# Designing a minibinder against the regulator YybR

An isoleucine followed by two prolines gives one loop of the HTH-type transcriptional regulator YybR, our target, a distinctly nonpolar character. The site also takes in the strands flanking this loop and nearby helices, where arginines and other polar side chains gather.

The target sequence: MTKKNETISSVTYNPAVCPVAGTLKIIGGKWKPMILYLVGEGINRFGQLSKSMPEISKHVLTQQLRDLETDGVISREVFAEIPPRVEYTLTEKGRSLLSVTQAMMQWGLANL

The starting binder, 94 residues long: SKFSKKALKKLIKKLKKIFKKEFGKPDEDEVEFWAKLILWAMDFLKENGGDEKKFIKDFKKEFKDRADEFEEFSLEEVAKVLIVVAREEIAEEQ

Predicted complex (target, then binder):
Amino acid sequence: MTKKNETISSVTYNPAVCPVAGTLKIIGGKWKPMILYLVGEGINRFGQLSKSMPEISKHVLTQQLRDLETDGVISREVFAEIPPRVEYTLTEKGRSLLSVTQAMMQWGLANL
Amino acid sequence: SKFSKKALKKLIKKLKKIFKKEFGKPDEDEVEFWAKLILWAMDFLKENGGDEKKFIKDFKKEFKDRADEFEEFSLEEVAKVLIVVAREEIAEEQ
Repeated sequence: MTKKNETISSVTYNPAVCPVAGTLKIIGGKWKPMILYLVGEGINRFGQLSKSMPEISKHVLTQQLRDLETDGVISREVFAEIPPRVEYTLTEKGRSLLSVTQAMMQWGLANL
Repeated sequence: SKFSKKALKKLIKKLKKIFKKEFGKPDEDEVEFWAKLILWAMDFLKENGGDEKKFIKDFKKEFKDRADEFEEFSLEEVAKVLIVVAREEIAEEQ
């Protein structure tokens, strides 16, 4: 099998370079779409997020938020008080994802 | 030392008021934990010419196997918070 003149084929055979696959790598999974929604609604402190999502453990929530921060979707501000407090904000990139997750939610409401 | 003991008691009293207002009932062990960390940062900064980078390095070394005690916070974040709080406490002493 040969791979000549296959620009589409390169994207098709290697999902890691597909923009849809790349987007799912950022927002995929059980919790990340809901976290983005909640932060966008102003529920942006760790304790508030934890309360809004009682099924997620704090350890898992911490890792989910770190992943979103690493991907540049949320920013994190630590307030210098004792005990420390953290607040999250959607970045421009994160806010642009809201229309994507909203479309996913609408499709789900209609079909699932 | 006599100074450290008095400073620890003062910080414990101050933090108990903050924890009570913020969380209702203060957890005595948690209050003491934070008070000791603040005091460590204060003493460190006084003794080392305010060297924040060295404090962060030493803090990360001390807690590298206990990082989960700070849950959603990295060791560097906690160290930076301690520096800010410690500097405020030092300023209040003066």

Binder helices 1, 2 and 4 surround the target's A80 to P84 loop, while a binder loop lies across the target's strands and helices. All structures and effects described here come from computation, not experiment. Each variant is built on the current lead, the best design up to that point.

## Around the target loop and its flanks

Problem: Binder F19 rests on target I82 and P83, and binder V85 on target E81 and I82. Is the F19->P + V85->L variant predicted to bind more tightly than the starting design?

Solution: No, less tightly, so the starting design stays. L85 adds target A80, but P19 has no steady contact, and its helix 1 neighbours L15 and F23 lose theirs. Proline lacks the backbone NH a helix needs, so it may distort this one.

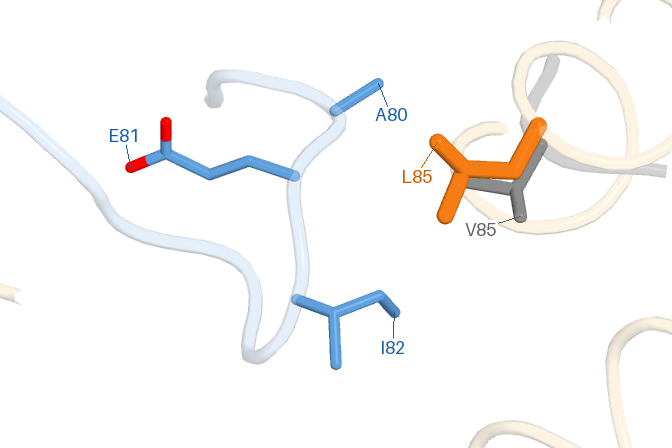
V85->L beside target A80, E81 and I82, with the old side chain gray, the new one orange and target residues blue. These views use one predicted model apiece and draw its polar contacts as dashes; the text counts only contacts that most of the models share.

Problem: Binder P26 has no steady target contact. Binder E72 lies against target F46 and T62, with backbone hydrogen bonds to R66 and R76. Would you expect P26->V + E72->P to help the binder engage?

Solution: Yes, it should help, and this becomes the current lead. V26 stays off the target. P72 keeps target F46 and the R76 bond, while binder E71 gains a hydrogen bond to target H59. Proline may stiffen the loop in a useful shape, though neither substitution is tested alone.

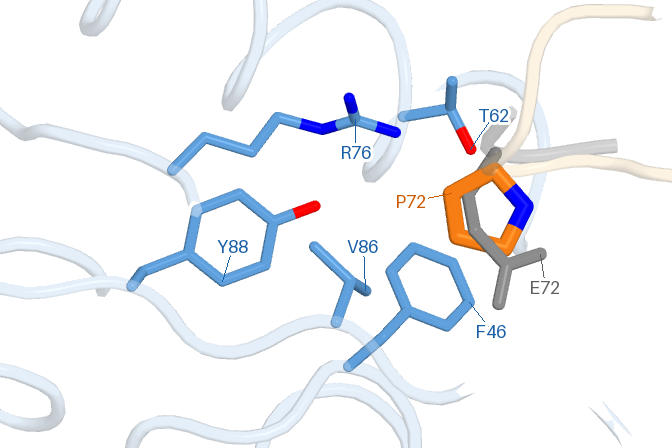
E72->P among target F46, T62 and R76.

Problem: Binder F23 touches target P83, and binder W34 spans target I82, P83 and P84. Is F23->I + W34->V predicted to be a stronger binder than the current lead?

Solution: No, far weaker. I23 still meets P83, but V34 has no lasting contact, and binder L15 and I38 let go of target I82. Valine is probably too small to replace tryptophan's broad ring.

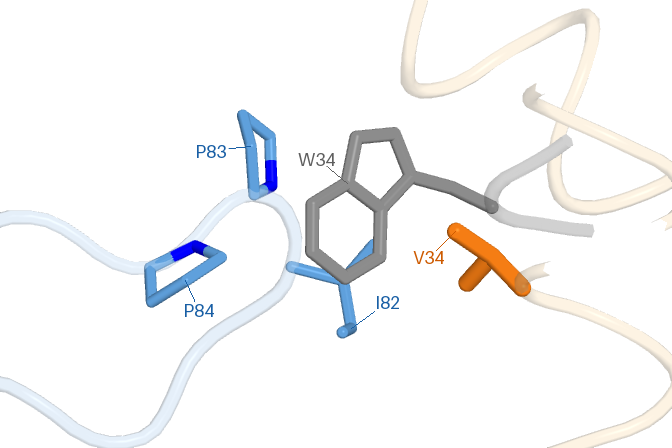
W34->V facing target I82, P83 and P84.

## The binder loop near target F46

Problem: Binder P72 contacts target F46 and R76, while binder S74 only grazes target R66. Should P72->D + S74->T bind more tightly than the current lead?

Solution: No, much less tightly, by prediction. D72 keeps those contacts and adds a hydrogen bond to target Y88, and T74 still skims R66. However, binder E71 loses target H59, perhaps because the loop shifts without proline.

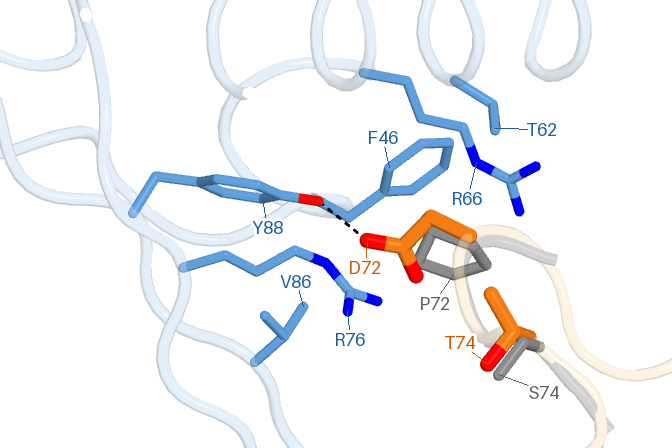
P72->D + S74->T near target F46, R66, R76 and Y88.

Problem: Binder P72 sits against target F46, and binder V84 against target A80. Would you expect P72->T + V84->I to help engagement?

Solution: No, it should hinder engagement greatly. I84 retains A80, and T72 bonds to target Y88, but binder E71 again parts from target H59. The repetition suggests that a new hydrogen bond does not make up for the shape proline gives the loop.

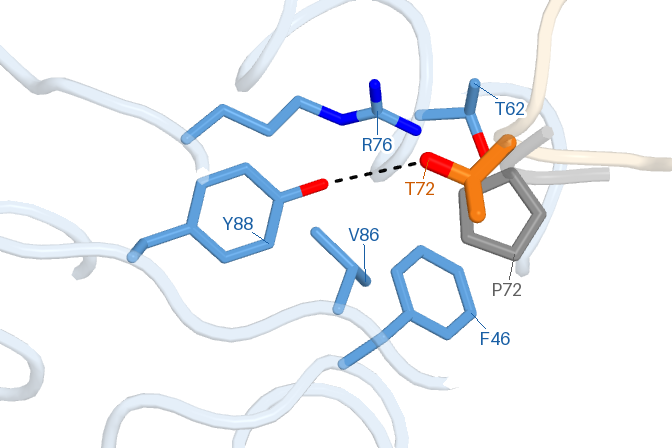
P72->T beside target F46, R76 and Y88.

## Target I82, the arginines and the strands

Problem: In the current lead, F19 meets target P83, and W34 covers target I82 through P84. Is F19->I + W34->M predicted to be a stronger binder?

Solution: No, far weaker. I19 only brushes P83, M34 hardly reaches I82, and binder I38 loses I82. Nonpolar character alone seems insufficient here; flat aromatic faces generally stack well against proline rings.

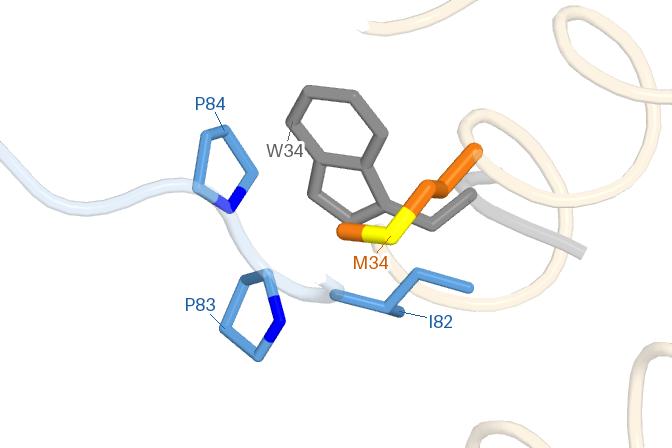
W34->M facing target I82, P83 and P84.

Problem: Binder L15 leans on target I82, and binder S74 scarcely meets target R66. Is L15->Y + S74->Y predicted to bind more tightly than the current lead?

Solution: Yes, more tightly, and both tyrosines carry forward. Y15 keeps I82, and Y74 lies along target R66 and R76. Binder F19 also regains I82, and binder E77 regains target V78. Aromatic rings suit arginine's flat charged group, but the gain could come from either tyrosine.

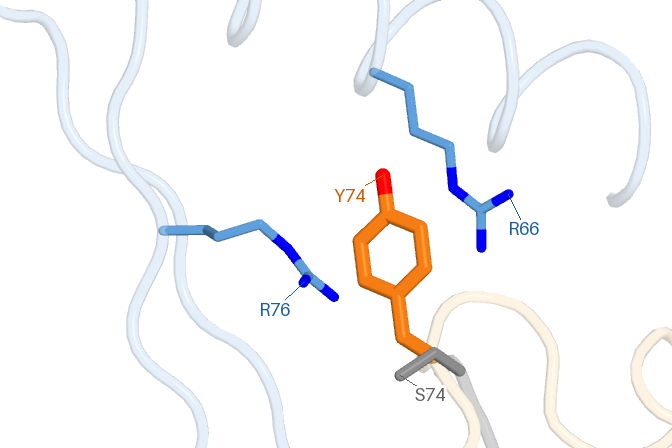
S74->Y beside target R66 and R76.

Problem: Binder P72 touches target F46, while binder F73 covers target V78, P84, R85 and V86. Would you expect P72->E + F73->L to help engagement?

Solution: No, it should hinder it. E72 recovers its original contacts, but L73 reaches only P84, and binder E71 trades target H59 and T62 for a salt bridge to K58. A looser loop may seat the smaller leucine poorly.

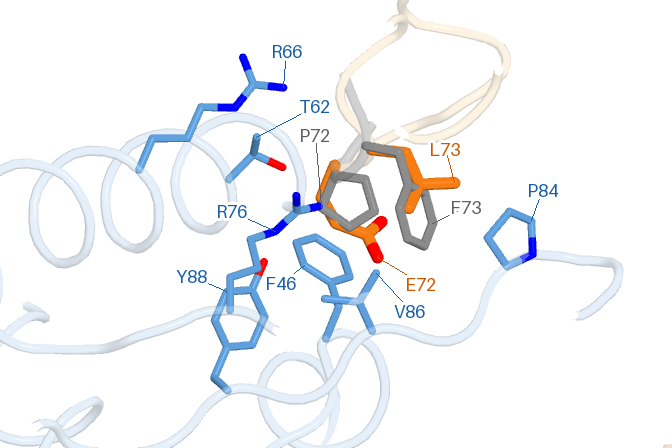
P72->E + F73->L among target F46, R66, R76, P84 and V86.

Problem: Binder E71 hydrogen-bonds to target H59 and touches T62. Binder E77 forms a salt bridge with target R76 and touches V78. Is E71->D + E77->D predicted to be a stronger binder than the current lead?

Solution: No, weaker. These interactions all survive, and D71 even adds a salt bridge to target R66, so the contacts do not explain the result.

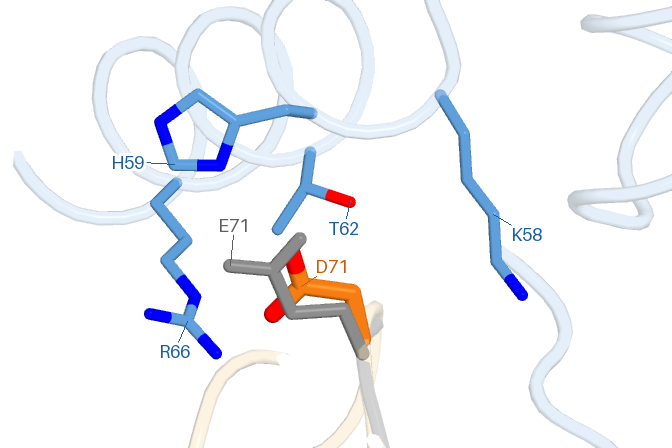
E71->D near target K58, H59, T62 and R66.

Problem: Binder F73 covers target V78 and P84 through V86, and binder Y74 lies on target R66 and R76. Should F73->L + Y74->T bind more tightly than the current lead?

Solution: No, about as tightly in the prediction, and the lead is unchanged. L73 holds V78, P84 and V86, binder P72 picks up V86, and T74 merely grazes the arginines. Leucine apparently can serve in this setting, and Y74 seems dispensable.

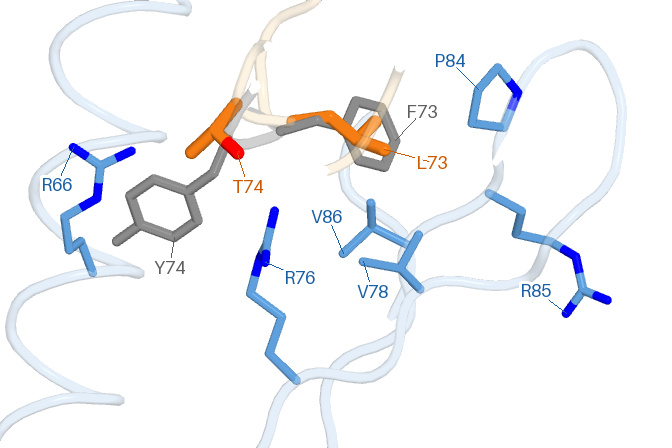
F73->L + Y74->T against target R66, R76, V78, P84 and V86.

Problem: Binder F73 occupies that same largely nonpolar patch, and binder V81 touches target A80 and P84. Would you expect F73->D + V81->I to help engagement?

Solution: No, it should hinder engagement severely. No reliable arrangement of the complex emerges, so there are no contacts to read. The cost of burying aspartate's charge against target valines is a plausible cause.

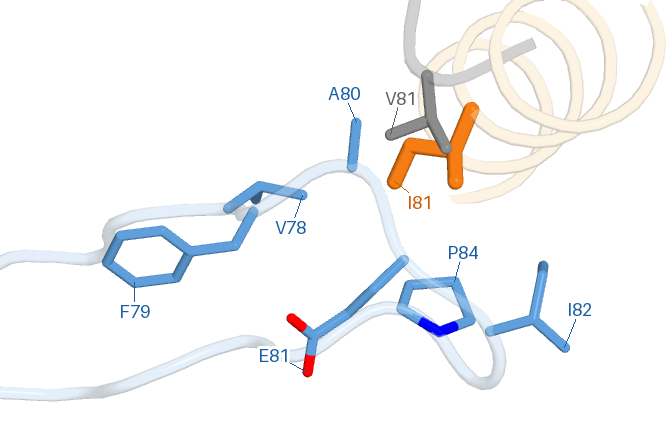
Binder V81->I near target V78, A80, I82 and P84.

Problem: Binder Y15 contacts target I82, and binder W34 spans target I82 through P84. Is Y15->L + W34->Y predicted to be a stronger binder than the current lead?

Solution: No, far weaker. Both positions keep their partners, so the contacts offer no explanation. The smaller side chains may enclose the target loop less snugly.

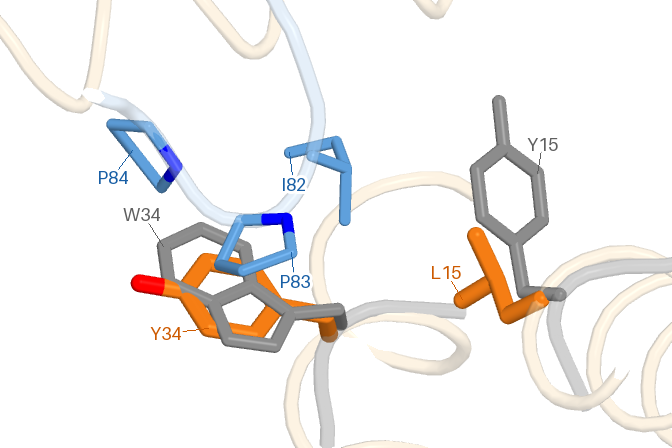
Y15->L + W34->Y around target I82, P83 and P84.

## Binder helix 4 and the adjoining loop

Problem: Binder F23 rests on target P83, and binder V81 on target A80 and P84. Is F23->E + V81->I predicted to bind more tightly than the current lead?

Solution: Yes, more tightly, making this the current lead. E23 still meets P83, while I81 reaches target V78, A80, E81 and I82. Isoleucine's extra carbon may fill space along the loop, though E23 could contribute too. This also points to aspartate as the trouble in F73->D + V81->I.

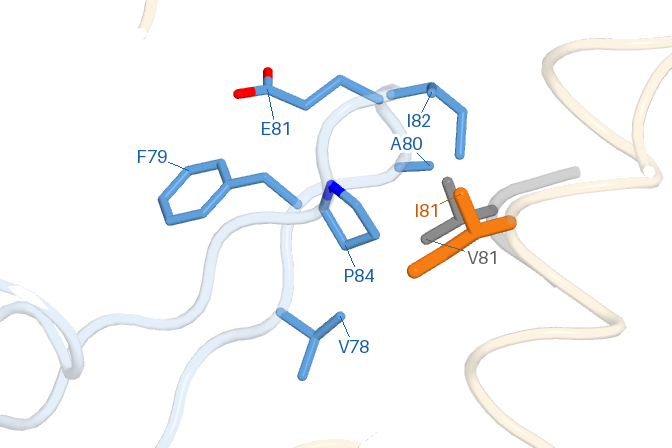
Binder V81->I alongside target V78, A80, E81 and I82.

Problem: Binder F73 covers the target's V78 and V86 patch, and binder I81 touches target V78 and A80 through I82. Would you expect F73->L + I81->Y to help engagement?

Solution: No, it should hinder it. L73 loses target R85 but gains a backbone hydrogen bond to R66. Y81 bonds to the backbone of target E81 yet gives up V78 and I82, and binder W34 also loses I82. Since leucine is tolerated in F73->L + Y74->T, tyrosine's bulk is the likelier cause.

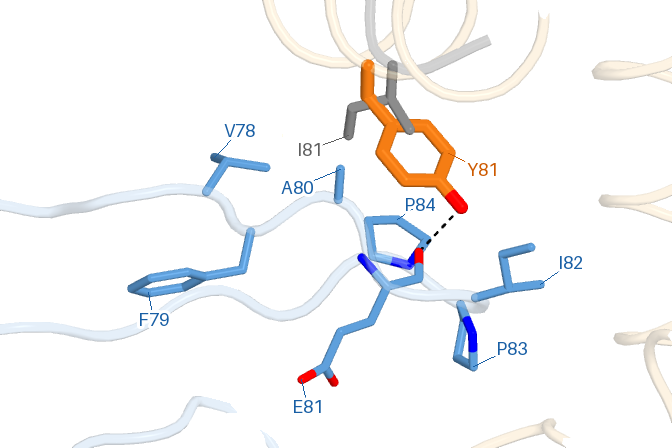
Binder I81->Y beside target A80, E81, I82 and P84.

Problem: Binder E77 pairs its charge with target R76, and binder I81 nestles against the target loop. Is E77->L + I81->W predicted to be a stronger binder than the current lead?

Solution: No, far weaker, and the binder cannot be placed with confidence. Leucine cannot form the salt bridge and tryptophan may crowd the loop; either or both could be responsible.

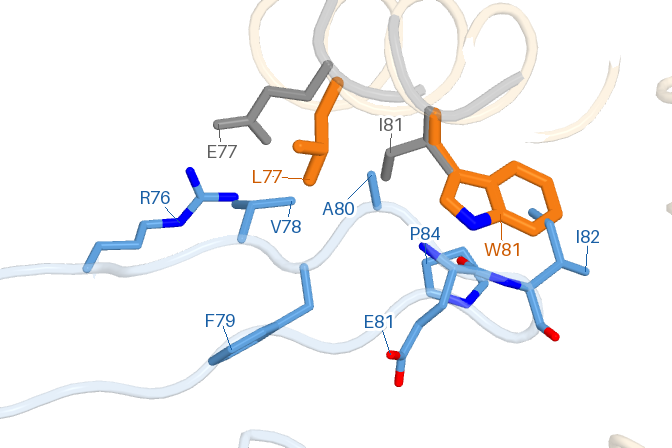
E77->L + I81->W laid onto the earlier design's pose, near target R76, V78, A80 and I82.

Problem: Binder I38 touches target I82, and binder F73 covers target V78 and P84 through V86. Should I38->V + F73->Q bind more tightly than the current lead?

Solution: No, less tightly, as modelled. V38 keeps I82, but Q73 retains only P84 and V86, and binder I81 slips from target E81 and I82 toward P84. Polar glutamine probably matches this patch less well than phenylalanine does.

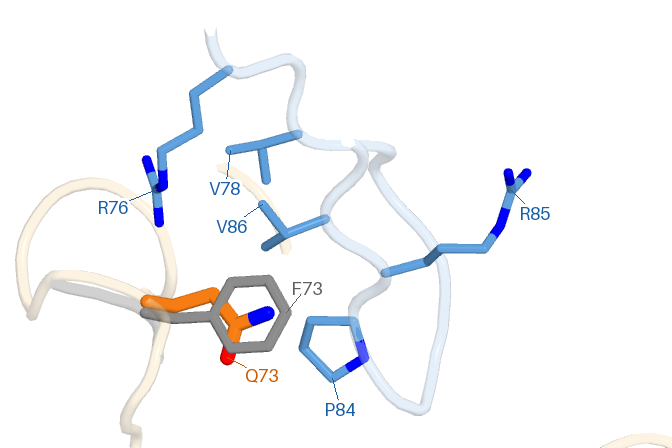
F73->Q over target V78, P84, R85 and V86.

Problem: Binder E71 bonds to target H59 and touches T62, while binder V85 meets target E81 and I82. Would you expect E71->I + V85->M to help engagement?

Solution: No, it should hinder engagement greatly. I71 only skims target K58, H59 and T62. M85 keeps its partners, but binder I81 loses target E81 and I82. The missing hydrogen bond is a likely cost, and methionine may also crowd its neighbour.

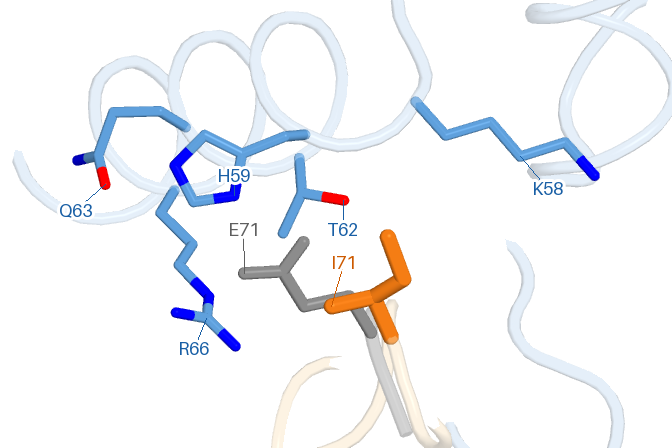
E71->I near target K58, H59 and T62.

## The whole interface

The best design carries L15->Y + F23->E + P26->V + E72->P + S74->Y + V81->I. It is predicted to bind far better than the start, with a confidently modelled interface.

Its sequence: SKFSKKALKKLIKKYKKIFKKEEGKVDEDEVEFWAKLILWAMDFLKENGGDEKKFIKDFKKEFKDRADEFEPFYLEEVAKILIVVAREEIAEEQ

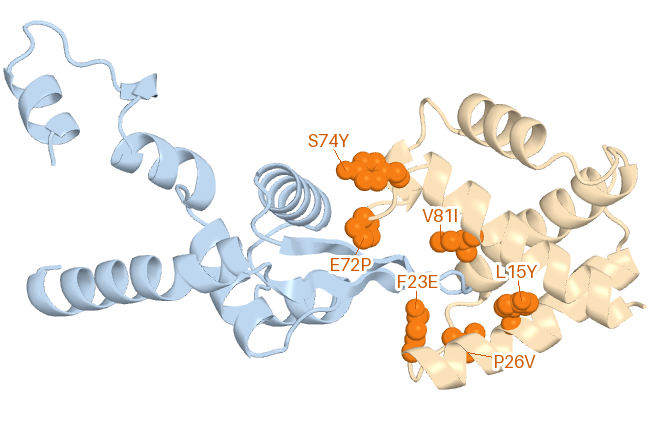
The final complex, with the target pale blue, the binder pale orange and side chains that differ from the start as orange spheres.

What does YybR want from a binder? Because the substitutions come in pairs, the answer for each position is an inference. The predictions favor large aromatics around target I82, P83 and P84, supplied by binder Y15, F19 and W34, with I38 alongside. They also favor a medium, branched side chain, isoleucine, at binder position 81, against target V78 and A80 through I82.

In the binder loop, they favor proline at 72 and a nonpolar residue at 73, most reliably phenylalanine. Tyrosine at 74 fits the target arginines but appears optional. Glutamates at binder 71 and 77 provide the polar links to target H59 and R76.

The predictions argue against shrinking the binder's W34, putting proline in helix 1, placing a polar or charged group at 73 or a bulky ring at 81, and shortening or removing the acidic side chains at 71 and 77.